# A minibinder along a strand of a DUF1508 protein

A tryptophan in a loop marks this site on a DUF1508 domain-containing protein from Kitasatospora. Nearby lie a strand available for backbone pairing and a helix bearing aromatic side chains.

Target sequence: MRGEGLFTERAANGRFQWQLKAMNGRVVAVSASVYDSAGDAERAFAELVALGPALVARITHVRGGPGWTWVVPGARGNPLVKSSRAYERYATCQNAFRRFMALLARMAEAAPLPGGAPGAGR

Starting minibinder, 91 residues: ETLLEKLLKEFRAETGKELAPSDSSGPIEASDLGRPVNFRLIYISTDADGNDVWTLVPAKLRIDSSGNYVLEVHIEDQDGQEFLIIKEFDN

The predicted pose of the binder on its target:
Amino acid sequence: MRGEGLFTERAANGRFQWQLKAMNGRVVAVSASVYDSAGDAERAFAELVALGPALVARITHVRGGPGWTWVVPGARGNPLVKSSRAYERYATCQNAFRRFMALLARMAEAAPLPGGAPGAGR
Amino acid sequence: ETLLEKLLKEFRAETGKELAPSDSSGPIEASDLGRPVNFRLIYISTDADGNDVWTLVPAKLRIDSSGNYVLEVHIEDQDGQEFLIIKEFDN
């Protein structure tokens, strides 16, 4: 059974979120937004793959809670991606973000030409 | 020991990031934080050869609605990855 990759889930309000899972099936990251359809969620994720190294991590200590979380903000500061959980130590949180980035890079290699499928029009 | 120096010591203990006051981070007192204060910090890191590297990085100090200090720092690692680190301090 394949555990690594993008999965779309219907949220409680009937809209969709995406989750990114590692090889062992653990959720590494989730969309910070909800979407009207699974296709919209997938397209939003594909844009992240395309941005790749340009993504910025906002790493925040959660006061009163279990510690640190990371978020990827969009161009207007709205969150695009969030960590799947909080982390007790900063280093663990930062490493979790780096694993997310590594997974994105692998997925970009697996599909390097968005919209460049064979037989595309002249 | 200034407020900023106390916060930076705690920040280093939690994040491993060594930051020092700069000329633009003059004395900041709690009374100055009626609004967020923007300044720069010296980020001390180590390059691949083991040499200390000093860079100026943007920082912001503010008080949240619960009265706790919040420090925000923008740091770039050796791979060019940007991190905005936001530490909320316990009161």

Every structure and binding verdict here came from computation, not measurement.

The binder's fifth strand paired with target residues A57 to H61, while T15, on its first helix, rested against the target's W68 and Y90. Each variant carried one substitution in the binder and was compared with the incumbent, the best design so far.

## Between the target's strand and helix

The substitution F to K at position 83 replaced a fifth-strand ring that lay against target residues A57, I59, Q94 and F97. Predicted binding worsened sharply. The variant could not be placed reliably, perhaps because a charge suits this largely nonpolar patch poorly.

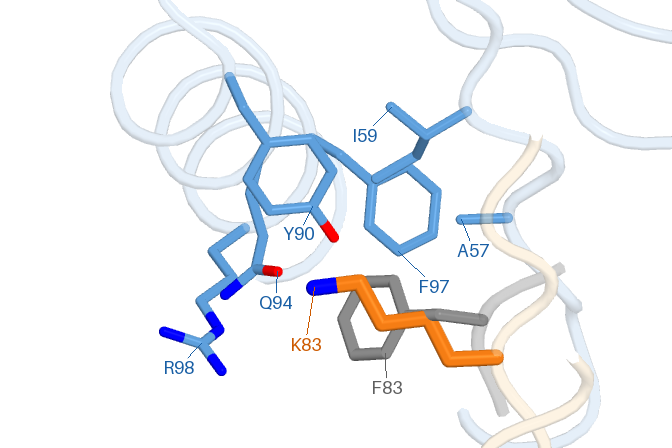
F to K at position 83, overlaid on the incumbent's pose, with the old side chain gray, the new one orange and target residues including I59 and F97 blue. Throughout, dashed lines are the polar contacts of just the one model drawn; the text follows the consensus of the predictions, so the two can differ.

F to R at position 83 exchanged the same ring for a flat, charged group on a long stem. Computed affinity declined steeply. No dependable pose emerged, and arginine would probably also be costly to bury.

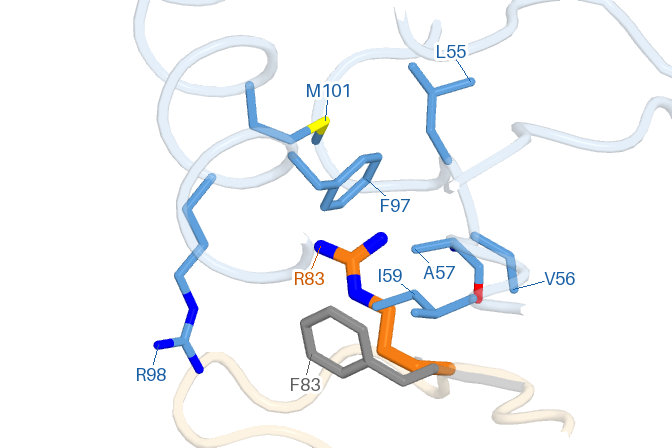
F to R at position 83, overlaid on the incumbent's pose near target A57, I59 and F97.

Swapping F to W at position 83 enlarged the ring that met the target's I59 and F97. It left a far weaker predicted binder. Its placement was uncertain, but aromatic character alone seemed insufficient, and the indole may have been too big.

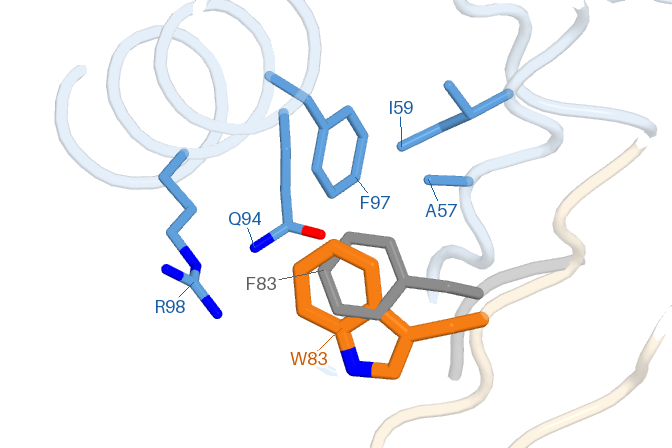
F to W at position 83, overlaid on the incumbent's pose near target I59, Q94 and F97.

## Along the paired strands

E to D at position 88 shortened a side chain that leaned on the target's R63 and hydrogen-bonded to its backbone. The computed verdict was severe impairment. There was no trustworthy pose, but with the charge preserved, lost reach was a plausible cause.

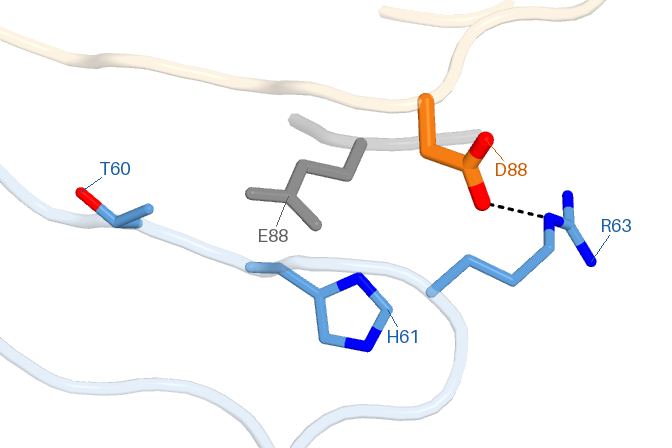
E to D at position 88, beside target H61 and R63.

Consider Q to K at position 81, where glutamine had touched target F97 and hydrogen-bonded to the backbone of target L55. Predicted binding worsened. Lysine kept those contacts and added a backbone bond to target P53, but the binder's E82 lost its packing against target V56 and its backbone bond with A57. Fraying of the strand pair may have outweighed the gain.

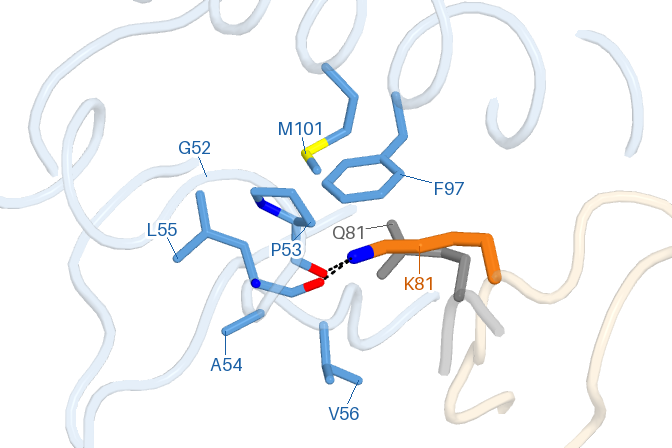
Q to K at position 81, with target P53, L55 and F97.

I to Y at position 85 replaced a side chain nestled against the target's W68 and Y90. Modelled affinity fell a long way. No convincing complex formed, possibly because another ring crowded those aromatics.

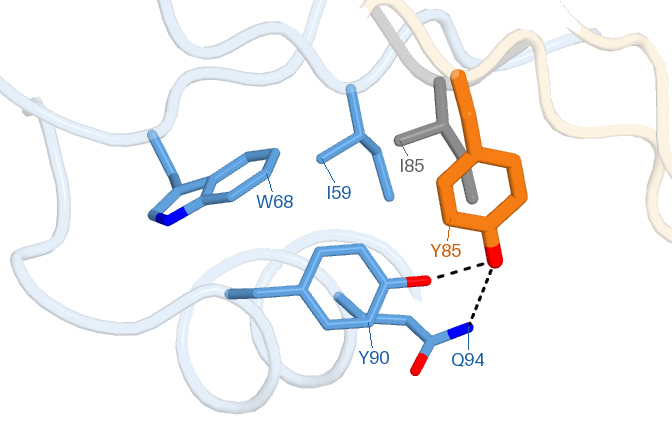
I to Y at position 85, near target W68 and Y90.

Swapping I to V at position 86 trimmed a residue that lay across target R58 and T60 and paired with the backbone of I59 and H61. The binder was predicted to be about equally good. Valine preserved these contacts, so the extra carbon seemed dispensable, but the incumbent stayed.

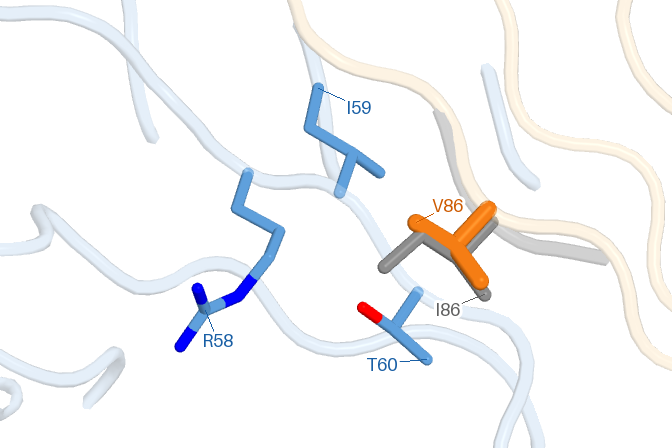
I to V at position 86, alongside target R58, I59 and T60.

E to L at position 88 put a hydrocarbon where glutamate had bonded to the backbone of target R63. The prediction was a major impairment. The binder found no clear seat, perhaps because leucine's side chain cannot accept a hydrogen bond.

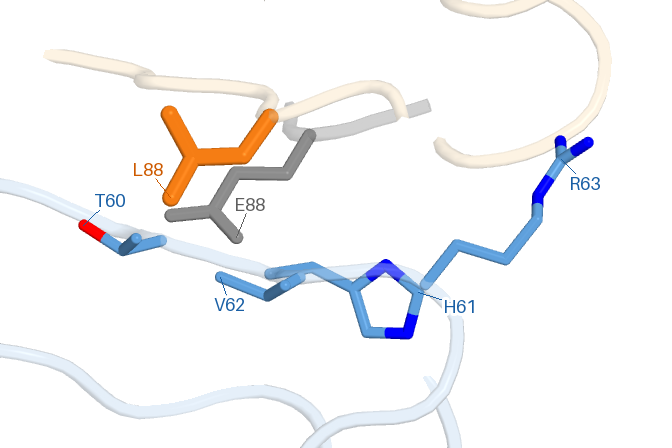
E to L at position 88, with target H61, V62 and R63.

Take E to R at position 88, which reversed the charge against that same target arginine. Expected binding worsened greatly. The pose was unreliable, though repulsion and loss of the acceptor were both reasonable suspects.

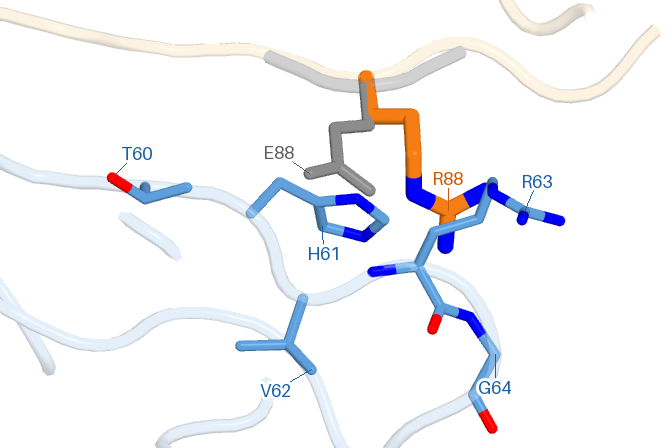
E to R at position 88, overlaid on the incumbent's pose near target V62 and R63.

Q to F at position 81 removed the glutamine that contacted target L55 and F97. Computed affinity held roughly steady. The ring lay against target M101 instead, apparently an even trade, and was not retained.

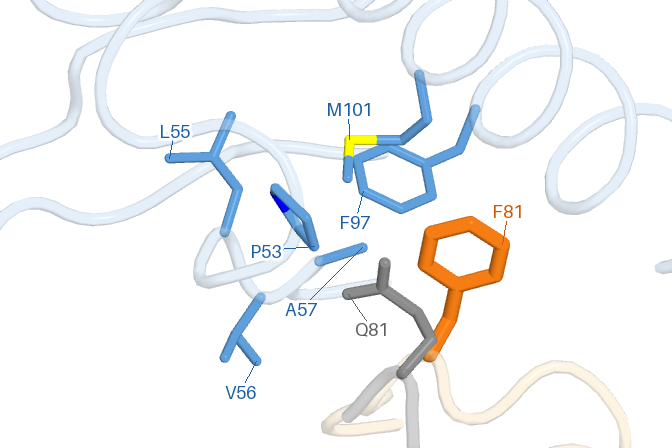
Q to F at position 81, among target L55, F97 and M101.

Swapping F to N at position 83 put a small amide in place of the ring spanning the target's strand and helix. This left a much weaker binder in the model. No credible pose resulted, and asparagine was probably too small and polar to replace that packing.

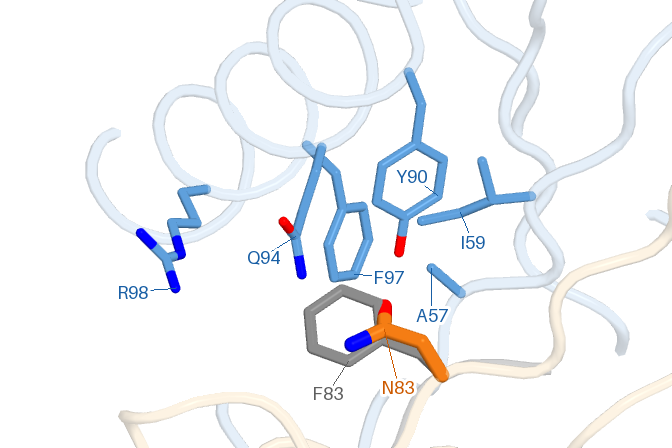
F to N at position 83, with target A57, I59, Q94 and F97.

Q to W at position 81 introduced an indole where glutamine had met target L55 and F97. The modelled verdict was a heavy loss. The complex was poorly defined, but since phenylalanine had been tolerated, excess bulk seemed likely.

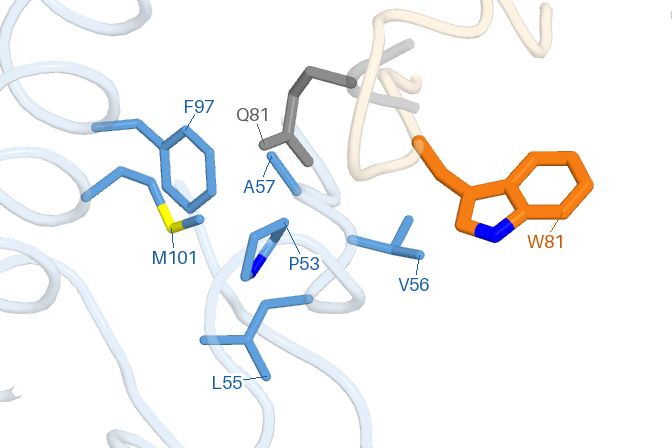
Q to W at position 81, overlaid on the incumbent's pose near target L55, F97 and M101.

## The loop facing the target's Y90

Consider K to I at position 17, a binder loop residue that rested on target Y90. Predicted binding improved, and the variant became the incumbent. Isoleucine touched the same tyrosine, presumably offering its ring a firmer nonpolar surface than flexible lysine had.

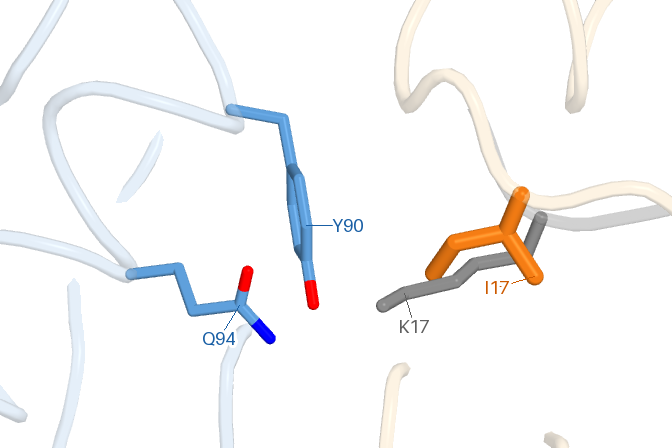
K to I at position 17, near target Y90 and Q94.

## Around the target's V56

L to I at position 84 altered a residue that touched target R58 and paired with the backbone of A57 and I59. Computed affinity improved greatly, and this substitution was carried forward alongside I17. Isoleucine kept those contacts and also reached target V56. The added packing may have helped, as may the preference of beta-branched residues for strands.

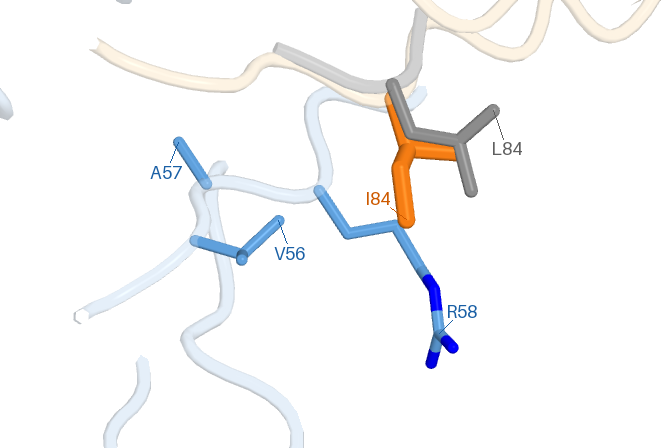
L to I at position 84, beside target V56, A57 and R58.

Swapping Q to L at position 81 again removed the glutamine that met target L55 and F97. It left a predicted binder about as good as the incumbent, which stood. Leucine, like phenylalanine, settled against target M101, plausibly offsetting the lost contacts.

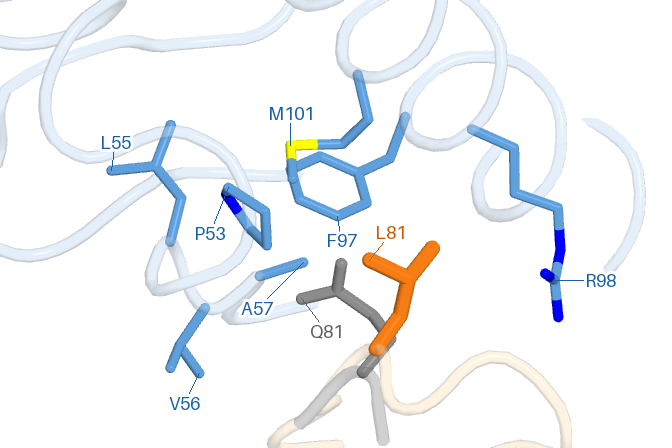
Q to L at position 81, with target L55, F97 and M101.

E to K at position 82 reversed the charge of a residue that lay against target V56 and paired with the backbone of A57. The computed verdict was improvement, giving a new incumbent. Lysine made the same contacts, so they did not explain the gain.

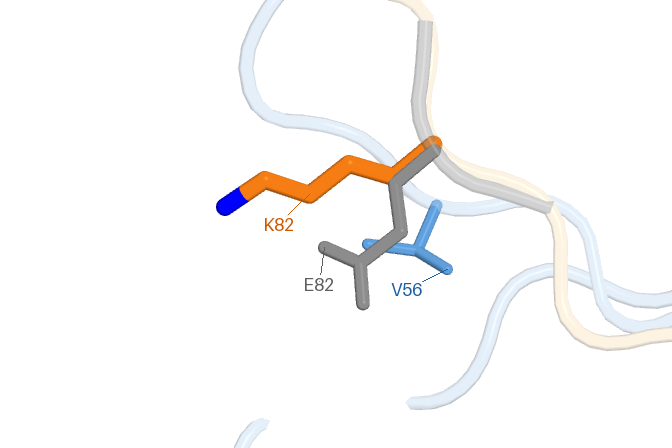
E to K at position 82, next to target V56.

## The binder's first helix

Take E to Q at position 14, which neutralized a residue that only grazed target W68 and Y90. Predicted binding hardly moved, and the substitution was not kept. Glutamine remained just as peripheral. Elsewhere, binder K87 gained packing and a hydrogen bond with target H61, while binder D90 lost its salt bridge to target R63, changes that may have cancelled.

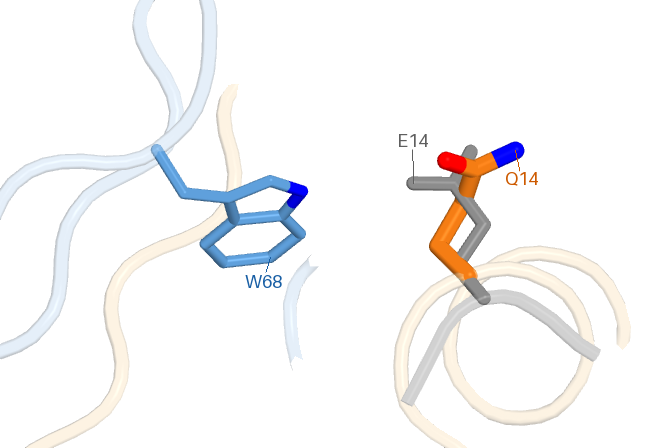
E to Q at position 14, with target W68.

## What this target wants

The best design combined K to I at position 17, E to K at position 82 and L to I at position 84. It had a confidently modelled interface and was predicted to bind far better than the start.

Final sequence: ETLLEKLLKEFRAETGIELAPSDSSGPIEASDLGRPVNFRLIYISTDADGNDVWTLVPAKLRIDSSGNYVLEVHIEDQDGQKFIIIKEFDN

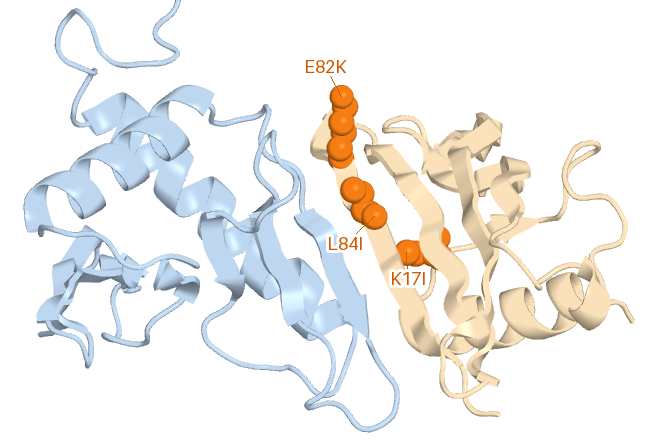
The whole final complex, with the target pale blue, the binder pale orange and side chains that differ from the start as orange spheres.

The predictions favored a binder strand paired with the target's A57, I59 and H61 through binder positions 82, 84, 86 and 88. Along it, they preferred lysine to glutamate at 82 and isoleucine to leucine at 84, and accepted isoleucine or valine at 86. At 88 they favored glutamate, which reached the backbone of target R63, over shorter, nonpolar or positive replacements.

Toward the target's helix, they favored nonpolar side chains of the appropriate size: phenylalanine at binder position 83 against target I59 and F97, and isoleucines at 17 and 85 against target Y90. The binder's T15 and D77, the latter salt-bridged to target R98, stayed in contact but were never varied. Binder position 81 accepted glutamine, phenylalanine or leucine. The choices to avoid, as modelled, were lysine or tryptophan at 81, tyrosine at 85, and a positive, small polar or bulkier side chain at 83.